Q: How does the starting nanobody sit on its target, a response regulator receiver domain-containing protein from Paracoccaceae?

Target: MSRLILIVEDEILVGLDLSEALHEAGFRTRLARDMFSALRIALEDTVDLATMDVNLAHDTDGVETAIRLRQAHDVPSVFVSASLDGKTRERAQASGPVGFLDKPVATQQLVGVVTRYLAQADAAGPRA

Starting nanobody: QVQLQESGGGLVQPGGSLRLSCAASGDIDSIDIWGWYRQAPGHQRELVAMKLEDGSTLYTESVKGRFTISRDNARKMVYLQMNSLKPEDTAVYYCNALRVIDNDIDWDRDNYWGQGTQVTVSS

Modelled complex:
């Protein structure tokens, strides 16, 4: 049963590394390099979980992206950031985050968080 | 819809040079990013070099200054020039092509791989 993980990351190498690791763990992946593409993917496909870089390029806000994904599509996010201050973490609560990981994060650590969350979600009932 | 075929691998002594070639065919006008990856026995496949949609290039740290990715659009070829080769460069090298549609890359739909060519650096 293939779950779709949406990777929201503007750095192509980081995004592709995460994509490969999650694919090897048995997930489908789509990499969105900005907020617009992330929201479009969630409209077009059933996304089970997003991994979210807090600081996307320029004025793009990963927290806002995660909030919109939750509100419009009921997609939860796990956040990845080099530094996540208390105000940003508090703002992120509106997205119902799965967790927060500090960069640099080992891809195995992220795969583990994704896998554990989806196993718990299966126990609580499948998403529509 | 996109086929990639590598050539140019072989056995070479440390300090030597090789040029890998990747012949691309099919719907290649839709490809935005070209790359070379490598996989050594017992290791995960890793990026070596990438040519981005804006023409800029990226290299993994261990090959910077020694390897050069290039593209011949007229011949539908992508190359990896490998100089000052070291035993740790020994691996199977894969050509990779990525399609990017509006900043979206679906790993299974948009990601194409060749079959690989062996490079062995040994005295």
């Amino acid at each position: 049963m293939s779950r779709l993980i949406l990777i929201v990351e503007d750095e192509i190498l980081v995004g592709l590394d995460l994509s490969e690791a999650l694919h090897e763990a048995g997930f489908r992946t789509r990499l969105a390099r900005d907020m617009f593409s992330a929201l479009r993917i969630a409209l077009e496909d059933t996304v089970d979980l997003a991994t979210m870089d807090v600081n996307l390029a320029h004025d793009t806000d990963g927290v806002e992206t995660a909030i919109r994904l939750r509100q419009a599509h009921d997609v939860p996010s796990v956040f990845v950031s080099a530094s996540l201050d208390g105000k940003t973490r508090e703002r992120a609560q509106a997205s119902g985050p799965v967790g927060f990981l500090d960069k640099p994060v080992a891809t195995q650590q992220l795969v583990g968080v994704v896998t554990r969350y989806l196993a718990q979600a299966d126990a609580a009932g499948p998403r529509a | 819809q996109v086929q990639l075929q590598e050539s140019g691998g072989g056995l070479v002594q440390p300090g030597g040079s090789l040029r890998l070639s990747c012949a691309a065919s099919g719907d290649i006008d839709s490809i935005d990013i070209w790359g070379w990856y490598r996989q050594a026995p017992g290791h995960q496949r890793e990026l070596v070099a990438m040519k981005l949609e804006d023409g800029s290039t990226l290299y993994t740290e261990s090959v910077k200054g020694r390897f050069t990715i290039s593209r011949d659009n007229a011949r539908k070829m992508v190359y990896l020039q490998m100089n000052s080769l070291k035993p740790e460069d020994t691996a199977v090298y894969y050509c990779n092509a990525l399609r990017v549609i509006d900043n979206d890359i679906d790993w299974d739909r948009d990601n194409y791989w060749g079959q690989g060519t062996q490079v062995t650096v040994s005295s």

A: Its CDR3 loop pairs backbone to backbone with the target's Thr29, Leu31 and Arg33, and offers aspartates to nearby arginines. Hydrophobic binder side chains cover the target's Ile12, Leu13 and Leu16 on a helix. Numbering is sequential along each chain, with no antibody scheme. All structures and binding outcomes here are computed, not measured.

Q: The binder's Trp107 lies against the target's Ser19, Glu20 and His23, and its Asp108 hydrogen-bonds to His23. Would I regret ordering W107M + D108L?

A: Probably; predicted binding gets much worse. Met107 keeps a backbone bond to the target's Thr29 and reaches Leu16, but leaves Glu20 and His23, while Leu108 finds no steady partner. Losing hold of that part of the helix is a likely cause.

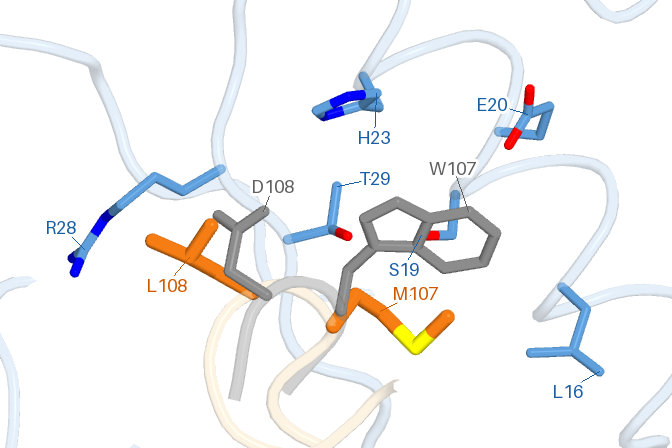
W107M + D108L, with old side chains gray, new ones orange, and target residues including Ser19, Glu20 and His23 blue. Throughout, dashed lines are the polar contacts of just the one model drawn; a bond that most other predictions lack is treated as absent in the text.

Q: The binder's Met50 touches the target's Leu13, Val100 grazes Arg33, Asn103 bonds to Arg33, Asp34 and Ser37, and Trp107 leans on the helix. Is M50V + V100T + N103G + W107F a poorer binder than the start?

A: Yes, it is predicted to be poorer. Phe107 nestles between helix and strand, but Val50 and Gly103 only skim the target, and Thr100 has no lasting contact. The binder's Ile33, Glu53 and Leu98 also lose contacts, and together these losses probably outweigh gains elsewhere.

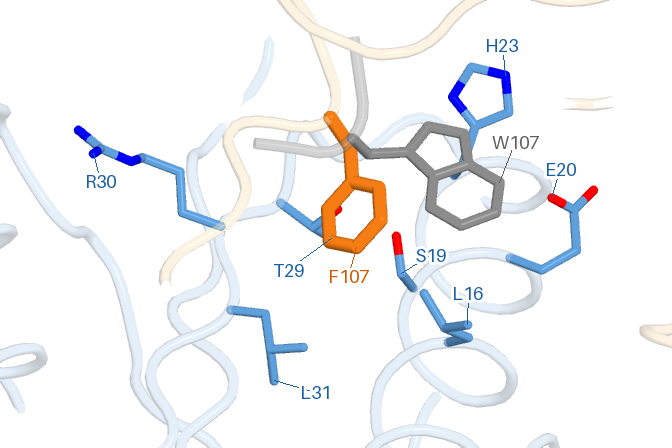
W107F beside the target's Leu16, Ser19, Thr29 and Leu31.

Q: L58F + D102G + N103K + D106G replaces Asn103 along with Leu58, which touches the target's Leu13, Asp102, backbone-bonded to Arg40, and Asp106, salt-bridged to Arg28. Would the complex be more or less stable?

A: Far less stable, by prediction. No reliable pose emerges, so the new contacts are unknown. Removing acids and adding a lysine plausibly suits this arginine-rich surface poorly.

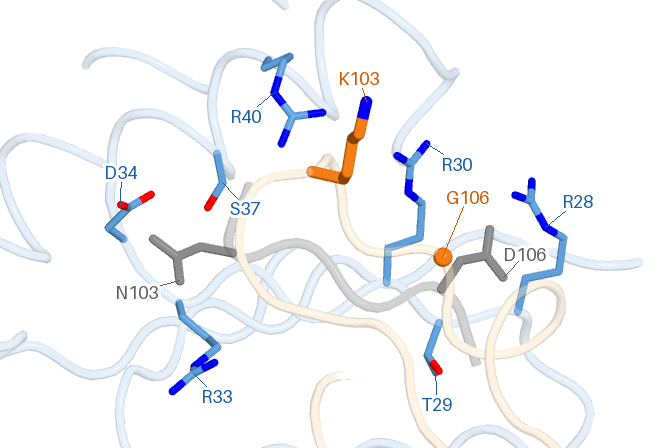
N103K + D106G laid onto the starting pose, near the target's Arg28, Arg30, Arg33 and Asp34.

Q: The binder's Glu53 forms a salt bridge with the target's Arg33, and Ile105 pairs with Leu31. Changing those plus the Leu13 and Arg28 partners gives E53P + L58D + I105T + D106N. Is that an order I'd regret?

A: Probably; modelled binding falls sharply, and the pose is uncertain. Lost salt bridges and a charge beside the target's oily Leu13 could each contribute.

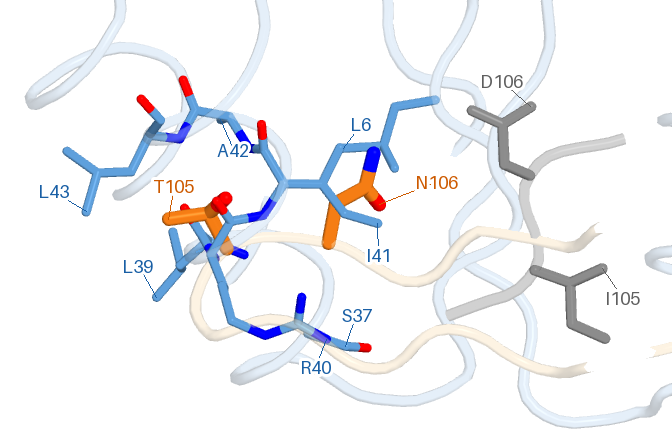
I105T + D106N laid onto the starting pose, with the target's Ser37, Arg40 and Ile41.

Q: L58I + D102E + D106S + R109K alters the partners of the target's Leu13, Arg40 and Arg28, plus the binder's Arg109, close to the like-charged Arg30. Is it a poorer binder?

A: Yes, much poorer in the prediction. Ile58 still meets Leu13, Glu102 adds a salt bridge to Arg40, and Lys109 has no steady contact. Ser106 cannot keep the Arg28 bridge, which may outweigh the gain.

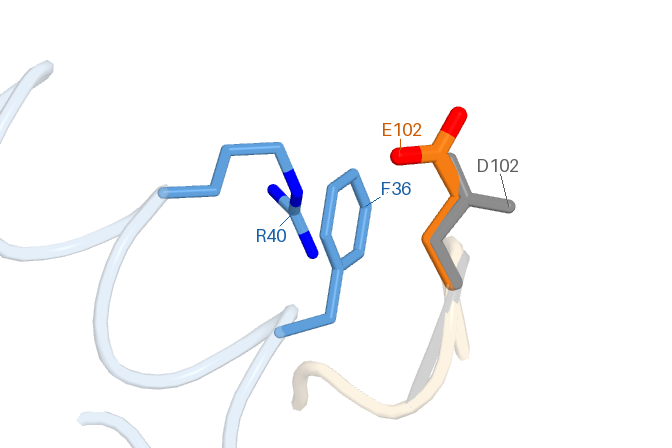
D102E beside the target's Phe36 and Arg40.

Q: The binder's Ile33 rests on the target's Ile12, and Glu53 pairs with the target's Arg33. Would I33L + E53T make the complex more or less stable?

A: Much less stable, as computed. Leu33 still covers Ile12, Thr53 loses touch with the target, and a backbone bond to the target's Ser37 shifts from Asn103 to Asp102. The lost salt bridge may contribute, but the contacts don't clearly explain so large a drop.

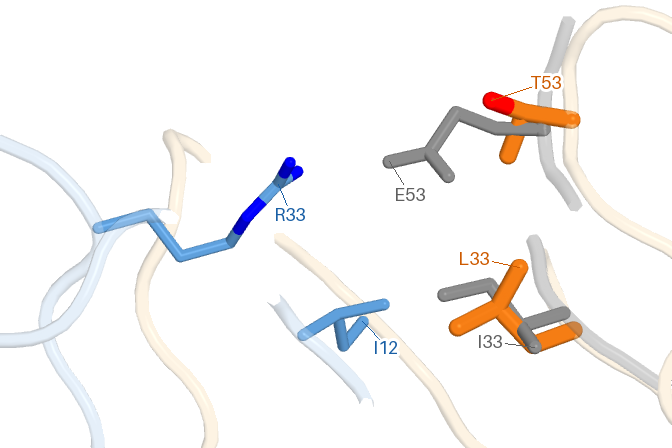
I33L + E53T with the target's Ile12 and Arg33.

Q: The binder's Met50 and Leu58 both press on the target's Leu13. Would I be sorry to order M50E + L58Y?

A: Probably; binding is expected to be far weaker. Both new side chains still reach Leu13, but Glu50 puts a charge against a hydrophobic surface. Stripping water from it is probably costly, though the tyrosine's effect can't be separated.

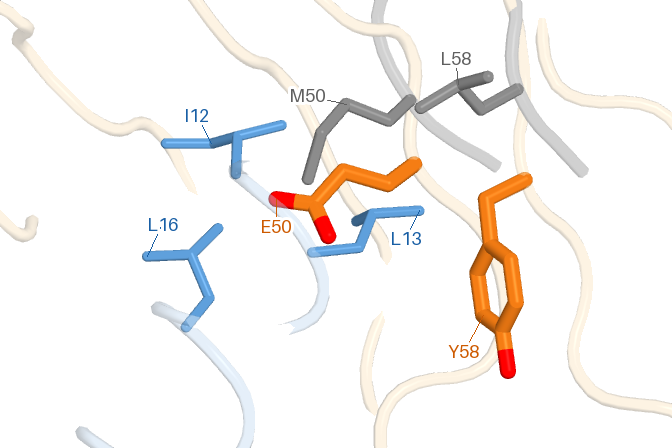
M50E + L58Y with the target's Ile12, Leu13 and Leu16.

Q: N103I + R109G removes the asparagine bonded to the target's Arg33, Asp34 and Ser37, and the arginine near Arg30. Does it bind more poorly than the best design so far?

A: Yes, far more poorly by prediction, with no dependable pose. An isoleucine side chain cannot hydrogen-bond to Asp34, and glycine may loosen the loop.

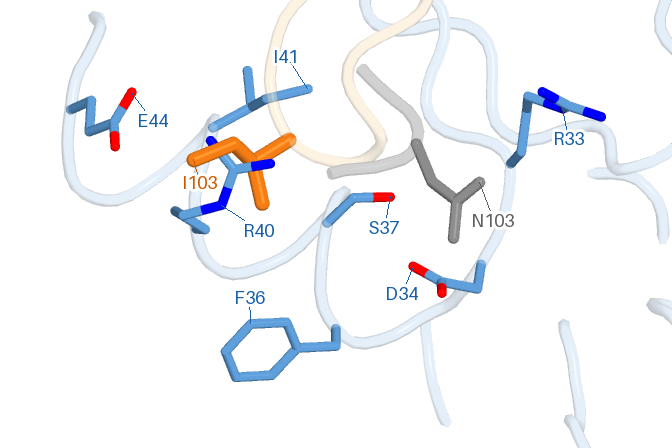
N103I laid onto the starting pose, near the target's Arg33, Asp34 and Ser37.

Q: The binder's Asp104 bridges to the target's Arg30 and Arg40, as Glu53 does to Arg33. What would E53R + D104N do to the complex's stability?

A: The predicted complex is much less stable, and its geometry can't be trusted. Both mutations remove negative charge facing arginines, and Arg53 probably adds repulsion.

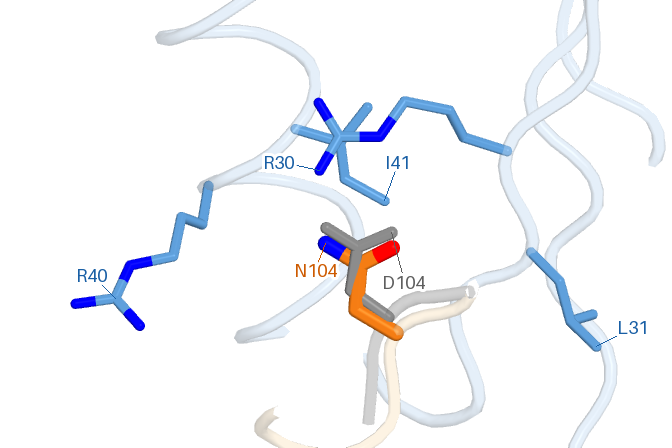
D104N with the target's Arg30, Leu31, Arg40 and Ile41.

Q: D102Y + N103I + I105T + D108Y changes residues bonded to the target's Arg40, Asp34, Leu31 and His23, respectively. Would I regret that one?

A: Probably; computed binding is far worse. The nanobody has no convincing placement, perhaps because so much of the loop's polar pattern changes at once.

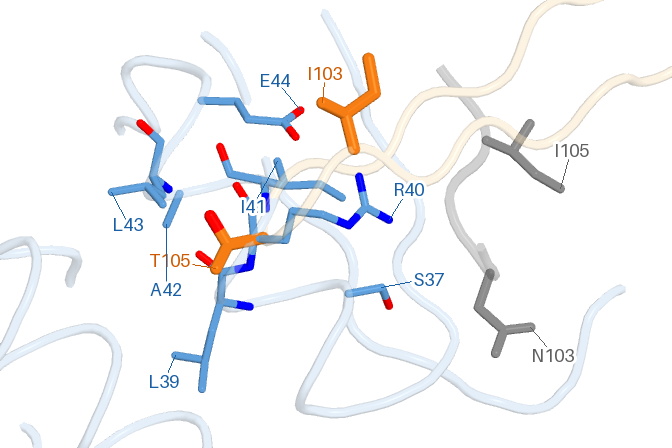
N103I + I105T laid onto the starting pose, with the target's Ser37, Arg40, Ile41 and Glu44.

Q: The binder's Asp102 and Asp104 both engage the target's Arg40, and Asp104 also holds Arg30. Is D102G + D104E a poorer binder?

A: Yes, much poorer as modelled. Glu104 keeps its salt bridges, but Gly102 disengages, Asn103 loses its bond to the target's Ser37, and Asp106 its bridge to Arg28. Added flexibility or a longer acid may unsettle the loop.

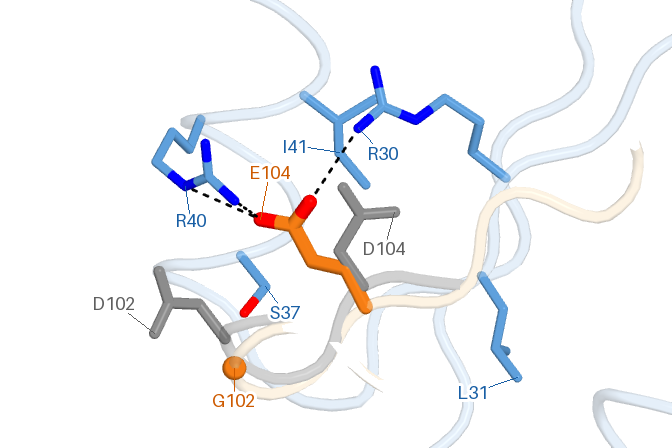
D102G + D104E with the target's Arg30, Ser37, Arg40 and Ile41.

Q: The binder's Leu58 sits on the target's Leu13, while Ile101 just brushes Arg40. With L58F + I101V, is the complex more or less stable?

A: More stable, by prediction, so both mutations carry forward. Phe58 stays on Leu13 and Val101 still only brushes Arg40, while the Glu53 salt bridge disappears. The broad ring may cover Leu13 better, though this round doesn't isolate it, and it did not rescue the earlier variant with a reworked CDR3.

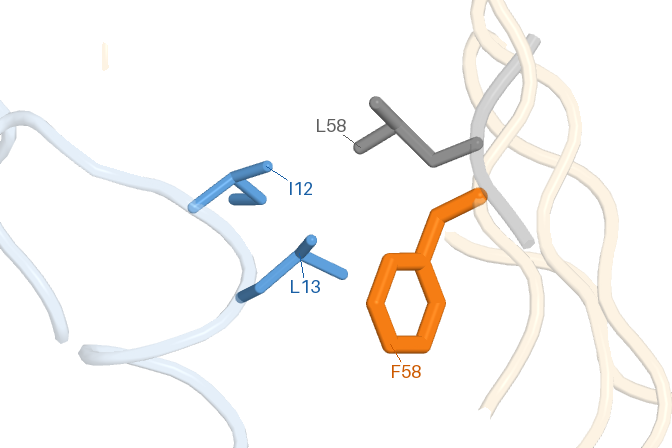
L58F beside the target's Ile12 and Leu13.

Q: In that design, Ile33 touches the target's Ile12, Met50 meets Leu13 and Leu16, Phe58 covers Leu13, and Val100 grazes Arg33. Would I regret adding I33Y + M50L + F58W + V100Q?

A: No, predicted binding improves, making this the best design so far. Tyr33 keeps Ile12 and, like Gln100, hydrogen-bonds to the target's Arg33. Trp58 lies on Leu13, while Leu50 makes only light contact. The Glu53 bridge returns, and Asp106 gains one to the target's Arg30. Aromatic cover plus polar partners for Arg33 probably helps, but no single mutation can take the credit.

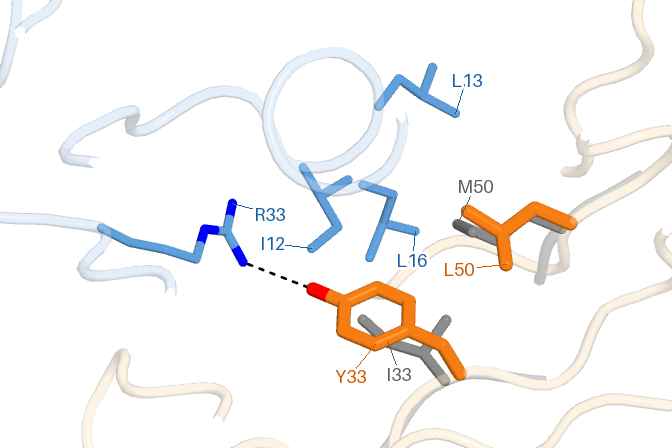
I33Y + M50L with the target's Ile12, Leu13, Leu16 and Arg33.

Q: The binder's Gln100 now bonds to the target's Arg33, and Asn103 still bonds to Asp34. Is Q100T + N103D poorer than the best design so far?

A: Yes, it is expected to bind far more weakly. Thr100 loses Arg33, as does Glu53. Asp103 keeps the backbone pairing but sets a negative charge beside Asp34, likely trading a hydrogen bond for repulsion.

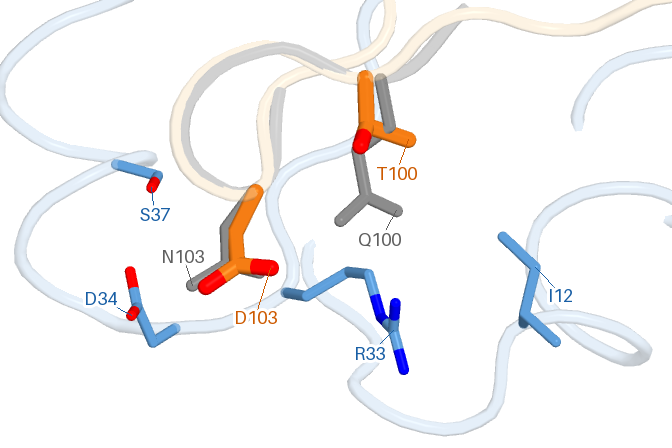
Q100T + N103D with the target's Arg33, Asp34 and Ser37.

Q: The binder's Trp58 covers the target's Leu13, and Asp102 has its backbone bond to Arg40. Would W58Q + D102G leave the complex more or less stable?

A: Much less stable in the prediction. Gln58 still touches Leu13 but offers less hydrophobic surface. Gly102 lets go, and the links to the target's Ser37 and Arg28 vanish, as with D102G + D104E, suggesting that Asp102 helps shape the loop.

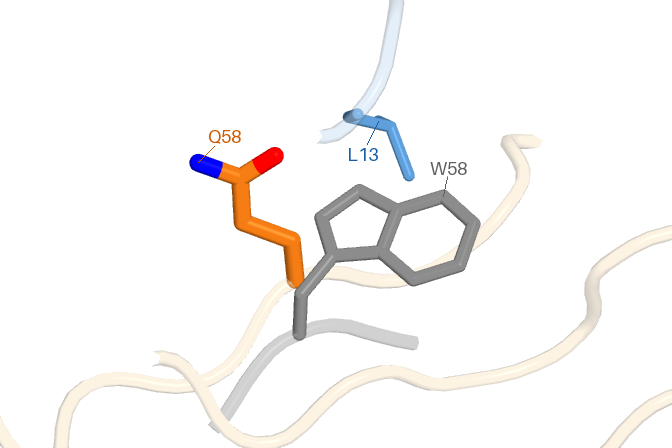
W58Q beside the target's Leu13.

Q: The binder's Leu50 skims the target's Leu13 and Leu16, and Leu52 rests on Leu13. Is L50R + L52G something I'd regret ordering?

A: Probably; predicted binding drops steeply. Arg50 reaches Leu13, Gly52 makes no steady contact, and Tyr33 and Glu53 lose their bonds to the target's Arg33. A charge and a gap at the hydrophobic patch are both plausible causes.

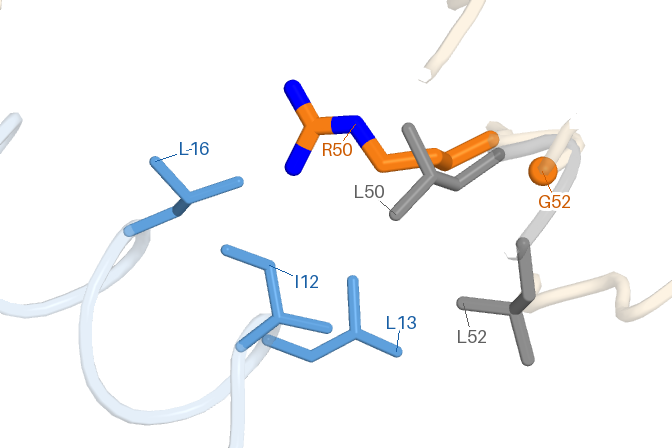
L50R + L52G with the target's Ile12, Leu13 and Leu16.

Q: Which design comes out best overall?

A: The one carrying I33Y + M50L + L58W + V100Q + I101V. It is predicted to bind far better than the start, with a confidently modelled interface.

Its sequence: QVQLQESGGGLVQPGGSLRLSCAASGDIDSIDYWGWYRQAPGHQRELVALKLEDGSTWYTESVKGRFTISRDNARKMVYLQMNSLKPEDTAVYYCNALRQVDNDIDWDRDNYWGQGTQVTVSS

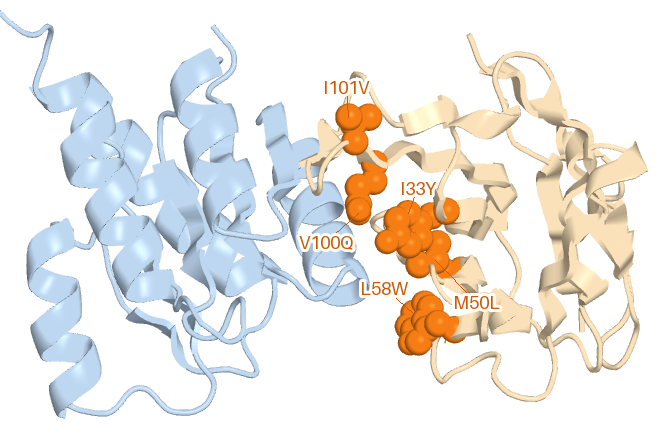
The whole final complex, with the target pale blue, the binder pale orange, and side chains that differ from the start as orange spheres.

Q: What does this target want from a binder?

A: The predictions favor keeping the binder's CDR3 intact from Asp102 to Asp108. Asn103, Ile105 and Trp107 pair with the target's backbone, Asp102, Asp104 and Asp106 engage its Arg40, Arg30 and Arg28, and Trp107 and Asp108 hold the helix around His23.

They also favor uncharged cover for the target's Ile12, Leu13 and Leu16, with aromatics at binder positions 33 and 58 and leucines at 50, 52 and 98. Tyr33, Glu53 and Gln100 supply polar partners for the target's Arg33.

They disfavor charges on the hydrophobic patch, an acid at binder position 103, glycine at 52 or 102, and removing the acids that face arginines. Every round combines mutations, so each single-position preference remains an inference.